Antibody variants against ribosomal protein L27

The target was 60S ribosomal protein L27 from fabids, a component of the large ribosomal subunit. The site combined its lysine-rich N-terminus with a central stretch of strand and loop and a few residues near the C-terminus.

Target sequence: MVKFLKPNKAVVMLQGRFAGRKAVIIRSFDEGTRDRPYGHCLVAGISKYPSKVIRKDSAKKTAKKSRVKAFIKLVNYTHVMPTRYTLDVDLKEVVTPDVLVSKDKKVTAAKETKKRLEERFKSGKNRWFFSKLRF

Starting antibody Fv: VH: QVQLVQSGAEVKKPGASVKVSCKASGYTFTDYMMNWMRQAPGQGLEWMGWIAPLIRFRTYADKFQGRVTFTLDTSISTAYMELSRLRSDDTAVYYCARDYDESNGLDYWGQGTLVTVSS VL: DVVMTQSPLSLPVTLGQPASISCRSSQSSPQSDGGSMLHWYLQKPGQSPQLLIYLASKRASGVPDRFSGSGSGTDFTLKISRVEAEDVGVYYCMQEGYYSLTFGQGTKLEIK

Folding the sequences together gives this model.
């Protein structure tokens, strides 16, 4: 069991369309699967980060600034950078490998993922995760 | 039982390189990250960076960027730290330490390797 | 760049008395769902460092309950309720950043 790539670990994407984006590991496949016979993981991540919200903002402006765009992806272990942080946004029942084989399921899972991430951001927890990474 | 056993002490001249080994036993080597630290005589601990097995990622502290290289040989459960262009202020005890993935700190440390840089 | 400042740097203590070591970070300790990313180590004379406290307040395996940690944000404290002779050594705090580690300068505890 790879200890630095376990579920709830925050990672940074190193390759592909979402390079530089933060994600959380939902499920790990250390020994791979039949279709992917190498270490890989299922992640949910931030494709568009929320803006800073201040007390003076109207309810409408706060809602707009709090919007997150999410992505769901299977990623080779060699394409993520492990961080030293975890977060417990419960996405295990929403984000499964099965949702990636169907466009309709992927859209539904992405919507619920977006909702749960926006709720976590509004709570003020995990502020690092919701900030754009600078190298 | 978890053990990290490092290579023996070395004496080097300025401008040379040194390569310190850290052999792990008692756990699955590829499951954990490896950190490197050093401690100059009479001084505190200084973090040099980490390397994770199975992935192509290494992080080096800014001070050592360009002079240090971490490598692994997973077939013998061994991590290596190579420091080049040695200076007299690189004289220190060098440590490897296993990194626990739930942010529990560095739970097992090697015994240390004294590297002395003198002309 | 994170700077960790420990106080005091030298701590002579009478056997059986309490001891307290402070650690201040130049930046707020990063937060994880598991707590503040700050840890404490003891380096006994002639030995490698050993983990005492992780995530600000959790004792590592085998560490006596006379050791306790507290704090959040930028200010952290290690306490020893009753110092024993085996507690002699240098104490380090360490803060984790996103992908880097920073040690404090150390506090040397001695029996007086």
């Amino acid at each position: 069991m790879v200890k630095f790539l376990k579920p709830n670990k925050a990672v940074v994407m190193l390759q592909g369309r979402f390079a530089g984006r933060k994600a959380v590991i939902i499920r790990s496949f250390d020994e791979g699967t039949r279709d992917r016979p190498y270490g890989h993981c299922l992640v949910a991540g931030i494709s568009k980060y929320p803006s800073k919200v201040i007390r003076k903002d109207s309810a409408k402006k706060t809602a707009k600034k709090s919007r997150v765009k999410a992505f769901i992806k299977l990623v080779n272990y060699t394409h993520v950078m492990p961080t030293r942080y975890t977060l417990d946004v419960d996405l295990k029942e929403v984000v499964t490998p099965d949702v990636l084989v169907s466009k309709d399921k992927k859209v539904t899972a992405a919507k619920e993922t977006k909702k749960r991430l926006e709720e976590r951001f509004k709570s003020g927890k995990n502020r690092w995760f919701f900030s754009k990474l600078r190298f | 039982q978890v053990q990290l056993v490092q290579s023996g002490a070395e004496v080097k001249k300025p401008g040379a390189s040194v390569k310190v080994s850290c052999k792990a036993s008692g756990y699955t080597f590829t499951d954990y990250m490896m950190n490197w630290m050093r401690q100059a005589p009479g001084q505190g601990l200084e973090w040099m960076g980490w390397i994770a097995p199975l992935i192509r990622f290494r992080t080096y502290a800014d001070k050592f960027q360009g002079r240090v290289t971490f490598t692994l040989d997973t077939s013998i459960s061994t991590a290596y730290m190579e420091l080049s262009r040695l200076r007299s202020d690189d004289t220190a005890v060098y440590y490897c330490a296993r990194d626990y993935d739930e942010s529990n700190g560095l739970d097992y440390w090697g015994q240390g390797t004294l590297v002395t840089v003198s002309s | 760049d994170v700077v960790m400042t420990q106080s005091p740097l030298s701590l002579p203590v009478t056997l059986g008395q309490p001891a307290s070591i402070s650690c201040r970070s130049s930046q707020s300790s990063p937060q994880s769902d598991g707590g503040s990313m700050l840890h404490w180590y003891l380096q006994k004379p002639g030995q490698s460092p050993q983990l005492l406290i992780y995530l600000a307040s959790k004792r590592a395996s085998g560490v006596p309950d006379r050791f306790s940690g507290s704090g959040s944000g930028t200010d952290f404290t290690l306490k020893i309720s009753r110092v024993e002779a085996e507690d002699v050594g240098v104490y380090y705090c360490m803060q984790e950043g996103y992908y880097s580690l920073t040690f404090g300068q150390g506090t040397k505890l001695e029996i007086k």

All structures and binding changes here were computed rather than measured. Numbering runs sequentially along each chain and follows no antibody scheme. Each design was built on, and compared with, the best so far, called the incumbent.

1. Heavy-chain W50F+F57Y with light-chain D33E likely disfavored complex formation by a wide margin. Heavy-chain Trp50 and Phe57 had rested against target Pro82 and Met81, while light-chain Asp33 hydrogen-bonded to target Asn126. Shrinking the tryptophan may have cost nonpolar contact, but the variant could not be placed reliably, so the cause stayed open.

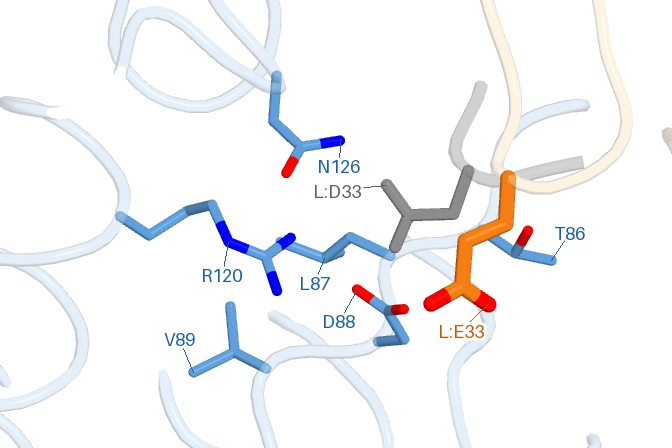
Light-chain D33E on the earlier pose near target Asp88, Arg120 and Asn126, with the old side chain gray, the new one orange and target residues blue. These views use one predicted model apiece and draw its polar contacts as dashes; the discussion ignores those that don't recur across predictions.

2. Heavy-chain F57R+D99T with light-chain Y99N gave a binder predicted to be about as tight as the incumbent, though in a different pose. Heavy-chain Arg57 kept target Met81 and reached Leu14, while heavy-chain Thr99 met target Gln15 in place of the aspartate's salt bridge to Arg84. Light-chain Asn99 lost the tyrosine's contact with target Met81. Gains and losses may have cancelled, and the incumbent stayed.

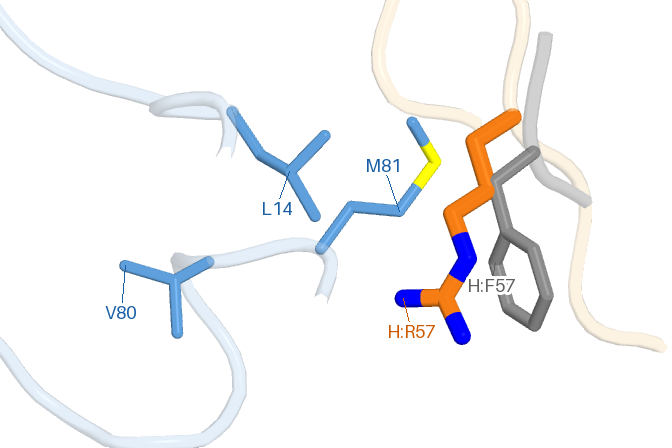
Heavy-chain F57R near target Leu14 and Met81, with the old binder overlaid on the new pose.

3. With heavy-chain I55T and light-chain E96D, predicted association was strongly disfavored. Heavy-chain Ile55 had nestled against target Tyr77, Thr78 and Pro82, and light-chain Glu96 had paired with target Arg84. Threonine is more polar than isoleucine and aspartate shorter than glutamate, so without a dependable pose either could have been responsible.

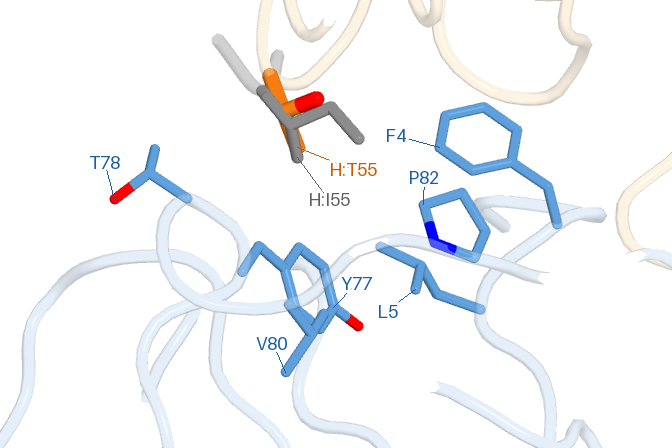
Heavy-chain I55T on the earlier pose, beside target Tyr77, Thr78 and Pro82.

4. The computed effect of heavy-chain M33E+S103P with light-chain Y99L was severely detrimental. Heavy-chain Met33 had lain against target Phe4 and light-chain Tyr99 against target Met81, whereas heavy-chain Ser103 had no lasting partner. A carboxylate beside a phenyl ring could be costly, but no trustworthy structure emerged to show it.

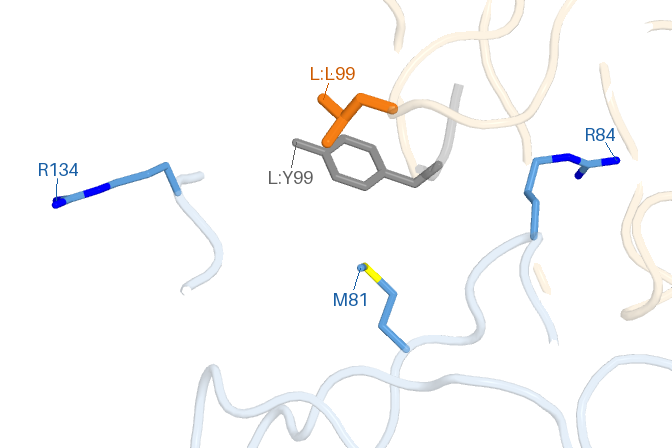
Light-chain Y99L on the earlier pose, near target Met81 and Arg84.

5. Heavy-chain Y32Q+M33K with light-chain M37W reduced predicted binding. Heavy-chain Tyr32 and Met33 had contacted target Lys3 and Phe4, and light-chain Met37 had touched target Arg84 and Tyr85. Positive charge near the basic N-terminus and crowding by tryptophan were both plausible problems, though the binding geometry was uncertain.

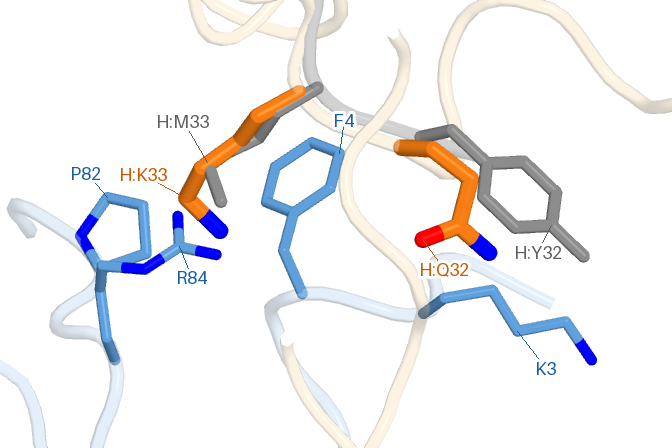
Heavy-chain Y32Q+M33K on the earlier pose, near target Lys3, Phe4 and Arg84.

6. As a result of heavy-chain S103P with light-chain Y99L, predicted affinity was gained, and both were carried forward. Heavy-chain Pro103 still had no steady partner, and light-chain Leu99 kept the contact with target Met81. Light-chain Tyr98 picked up target Thr83 and Leu133, while light-chain Ser32 slipped off target Tyr85, so the benefit may have been indirect. This was design 4 without heavy-chain M33E, which singled out that glutamate as the damaging mutation there.

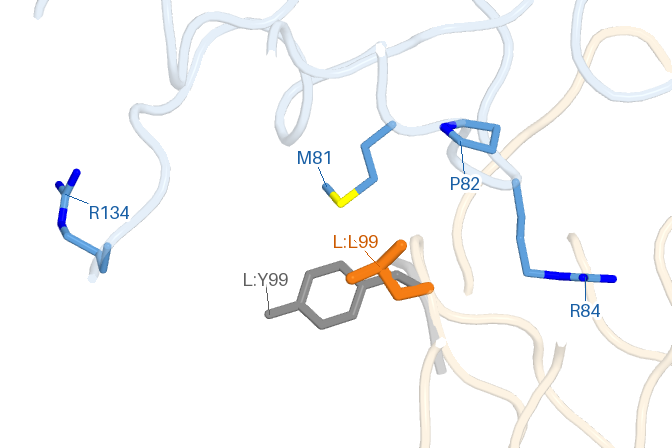
Light-chain Y99L beside target Met81, Pro82 and Arg84.

7. Heavy-chain P53W+F57L likely hindered complex formation greatly. In this CDR-H2 loop, Pro53 had leaned on target Phe4, and Phe57 on target Leu14 and Met81. No convincing pose was found. Tryptophan may have overfilled the proline's space, or leucine may have covered less surface than the ring.

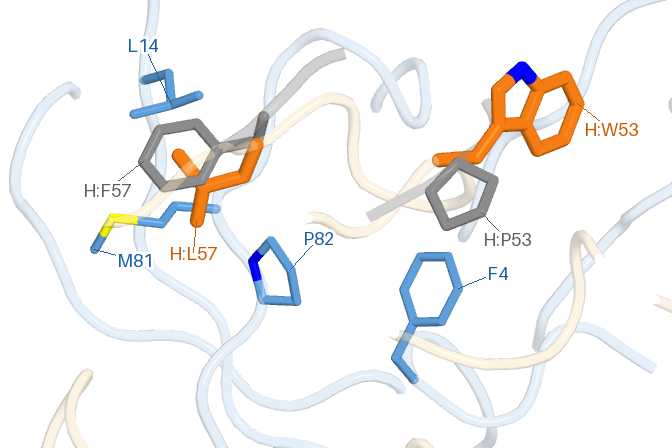
Heavy-chain P53W+F57L on the earlier pose, near target Phe4, Leu14 and Met81.

8. Light-chain D33E+Y98L+L101A produced a binder predicted to be tighter, which became the incumbent. Light-chain Asp33 had sat near the like charge of target Asp88. The longer glutamate formed a salt bridge with target Arg120 and hydrogen bonds to the backbone of Thr86 and Asp88, plausibly turning repulsion into attraction. Light-chain Leu98 gave up a backbone bond to target Arg84 and contact with Leu133 but reached Lys22 and Trp128, while light-chain Ala101 let go of target Arg84. Light-chain Gln31 also gained hydrogen bonds to target Asn126 and Trp128. No single mutation could be credited.

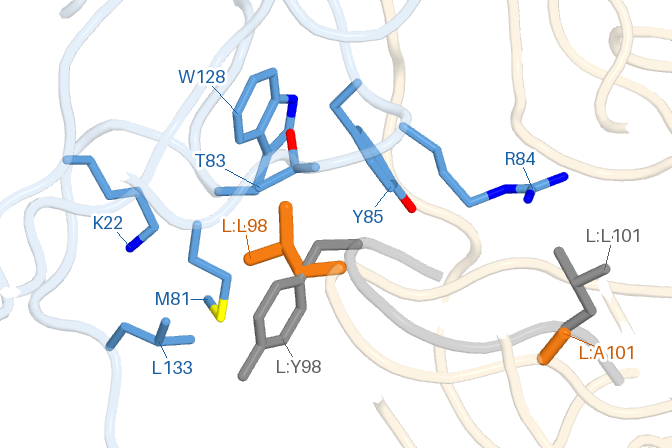
Light-chain Y98L+L101A near target Arg84, Tyr85 and Trp128.

9. For the binder carrying heavy-chain T30Y+D101Q, modelled association was disfavored. Heavy-chain position 30 only grazed the target before and after. Heavy-chain Gln101 touched target Lys3 and Phe4 and hydrogen-bonded to Lys9, but lacked the aspartate's salt bridge to Lys6. This suggested that neutral contacts were a poor substitute for charge among these lysines.

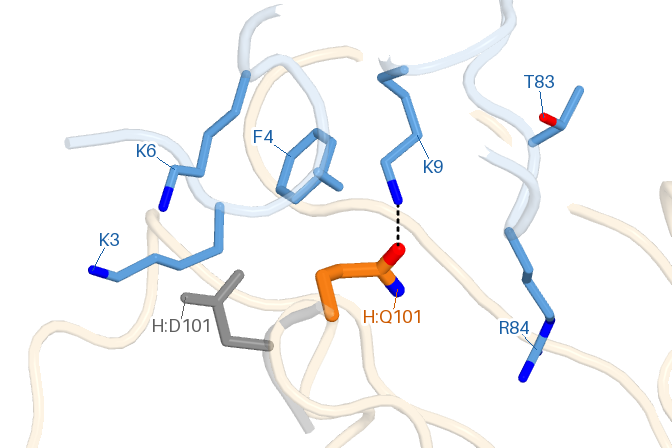
Heavy-chain D101Q among target Lys3, Phe4, Lys6 and Lys9.

10. The predicted effect of heavy-chain D31Y+D101N with light-chain M37D was highly detrimental. Heavy-chain Tyr31 preserved the contacts with target Met1 through Lys3, but heavy-chain Asn101 traded the salt bridge with target Lys6 for hydrogen bonds to Lys9. Light-chain Asp37 only brushed target Tyr85, where methionine had covered both it and Arg84, and neighboring CDR-L1 contacts fell away. Lost charge pairing and lost packing may both have contributed.

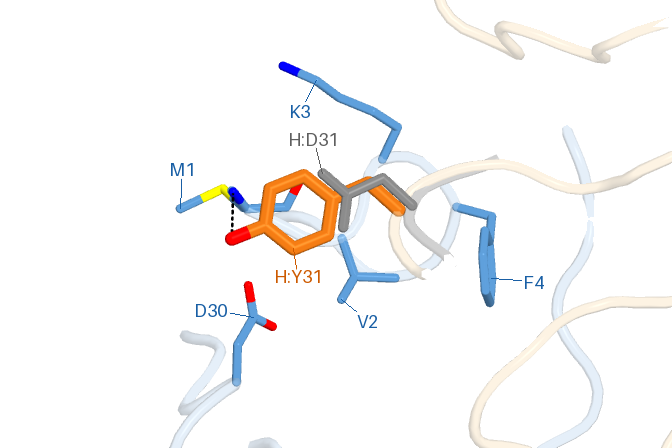
Heavy-chain D31Y beside target Met1, Val2 and Lys3.

11. Heavy-chain M33H+N104Q with light-chain E33R sharply reduced computed binding and left the pose unresolved. Heavy-chain Met33 had contacted target Phe4 and Arg84, and heavy-chain Asn104 had only skimmed the latter. Reversing the charge of light-chain Glu33, the partner of target Arg120, was an obvious suspect, although losing the methionine could also have mattered.

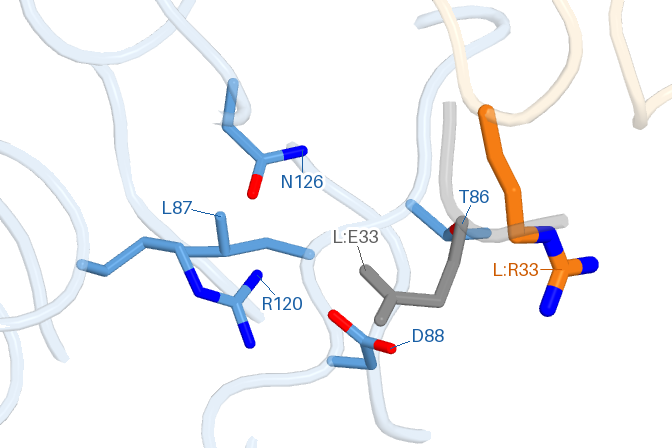
Light-chain E33R near target Thr86, Asp88 and Arg120.

12. With heavy-chain A52V+L54W+N104D, much predicted affinity was lost. Heavy-chain Ala52 and Leu54 had fitted against target Phe4 and Val2, with heavy-chain Asn104 at the fringe of target Arg84. Larger side chains may have crowded the target's N-terminus, but no reliable pose was available to check.

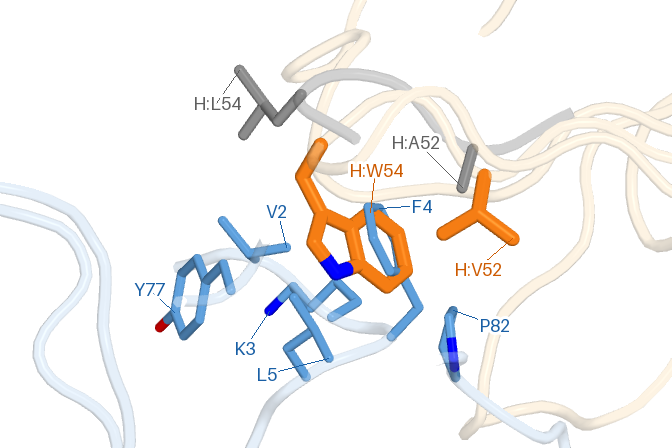
Heavy-chain A52V+L54W on the earlier pose, near target Val2, Phe4 and Tyr77.

13. Heavy-chain L54Y with light-chain S32D+L98V likely disfavored complex formation. Heavy-chain Tyr54 kept target Val2 and added Tyr77. However, light-chain Asp32 lost target Tyr85 and the bond to the Thr86 backbone, and the shorter light-chain Val98 no longer reached target Lys22 or Thr83. Other CDR-L1 hydrogen bonds also went, so the light-chain losses probably outweighed any gain.

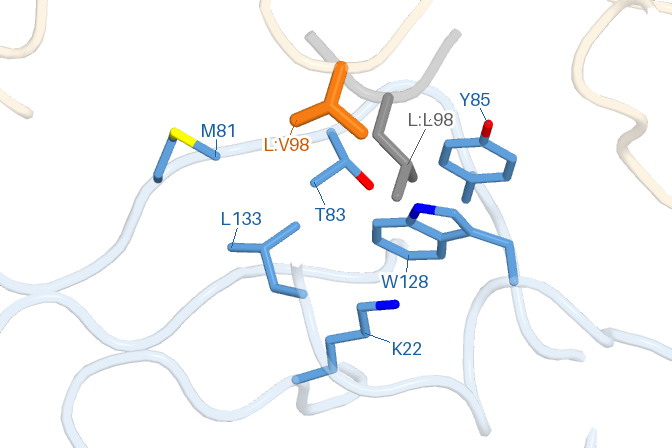
Light-chain L98V near target Lys22, Thr83, Tyr85 and Trp128.

14. Heavy-chain F57Y with light-chain Q31L gave a binder expected to be looser than the incumbent. Heavy-chain Tyr57 still touched target Met81. Light-chain Leu31 settled against target Arg84 and Tyr85, whereas glutamine had made backbone hydrogen bonds to Asn126 and Trp128. Light-chain Pro30 and Ser32 lost target Tyr85, and heavy-chain Glu102 lost target Lys6, suggesting a rearrangement that new contacts from light-chain Glu33 did not repay.

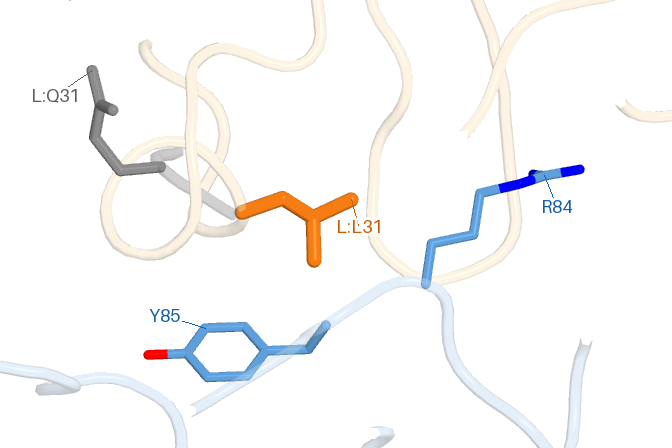
Light-chain Q31L beside target Arg84 and Tyr85, with the old binder overlaid on the new pose.

15. For heavy-chain Y100A with light-chain M37L+E96D, predicted association was favored over the incumbent, and the mutations were kept. Heavy-chain position 100 had no stable contact either way. Light-chain Leu37 held target Tyr85 but not Arg84, light-chain Asp96 kept the salt bridge to target Arg84, and light-chain Leu98 gained target Met81. Other contacts disappeared, including heavy-chain Glu102 with target Lys6, so the contacts did not readily explain the gain. The result did point toward heavy-chain I55T as the problem in design 3, albeit on a different background.

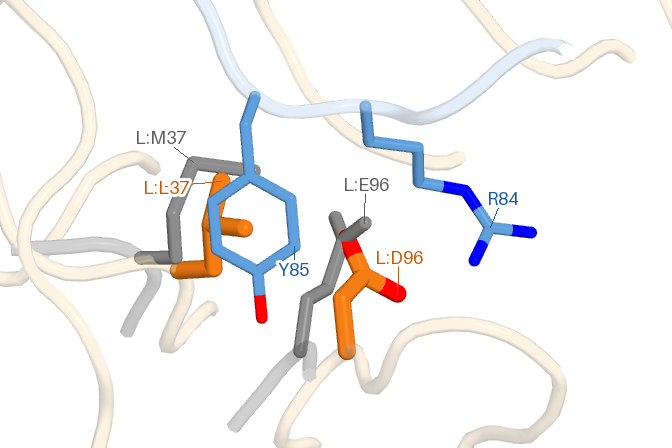
Light-chain M37L+E96D beside target Arg84 and Tyr85.

Design 15 was the best overall, with a confidently modelled interface and predicted binding far better than the start. It carried heavy-chain Y100A+S103P and light-chain D33E+M37L+E96D+Y98L+Y99L+L101A.

Final sequence: VH: QVQLVQSGAEVKKPGASVKVSCKASGYTFTDYMMNWMRQAPGQGLEWMGWIAPLIRFRTYADKFQGRVTFTLDTSISTAYMELSRLRSDDTAVYYCARDADEPNGLDYWGQGTLVTVSS VL: DVVMTQSPLSLPVTLGQPASISCRSSQSSPQSEGGSLLHWYLQKPGQSPQLLIYLASKRASGVPDRFSGSGSGTDFTLKISRVEAEDVGVYYCMQDGLLSATFGQGTKLEIK

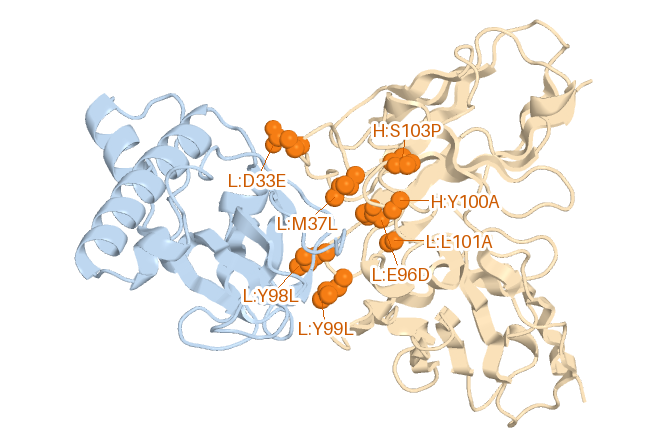
The final complex, with the target pale blue, the binder pale orange and side chains that differ from the start as orange spheres.

The predictions favored acidic side chains facing the target's basic ones: heavy-chain Asp101 at target Lys6 and Lys9, heavy-chain Asp99 and light-chain Asp96 at target Arg84, and light-chain Glu33 at target Arg120. Between these they favored nonpolar packing. Heavy-chain Met33, Ala52 and Pro53 surrounded target Phe4, and heavy-chain Trp50, Ile55 and Phe57 covered the patch around target Met81 and Pro82. Light-chain leucines at 37, 98 and 99 met target Tyr85, Trp128 and Met81, while backbone hydrogen bonds to target Lys3 and Thr86 secured the edges.

The clearest thing to avoid was glutamate at heavy-chain 33. More tentatively, since those mutations came in groups, the predictions argued against extra bulk at heavy-chain 52 to 54, a polar residue at heavy-chain 55, a neutral amide at heavy-chain 101, arginine at light-chain 33, and changes that pull CDR-L1 away from target Tyr85.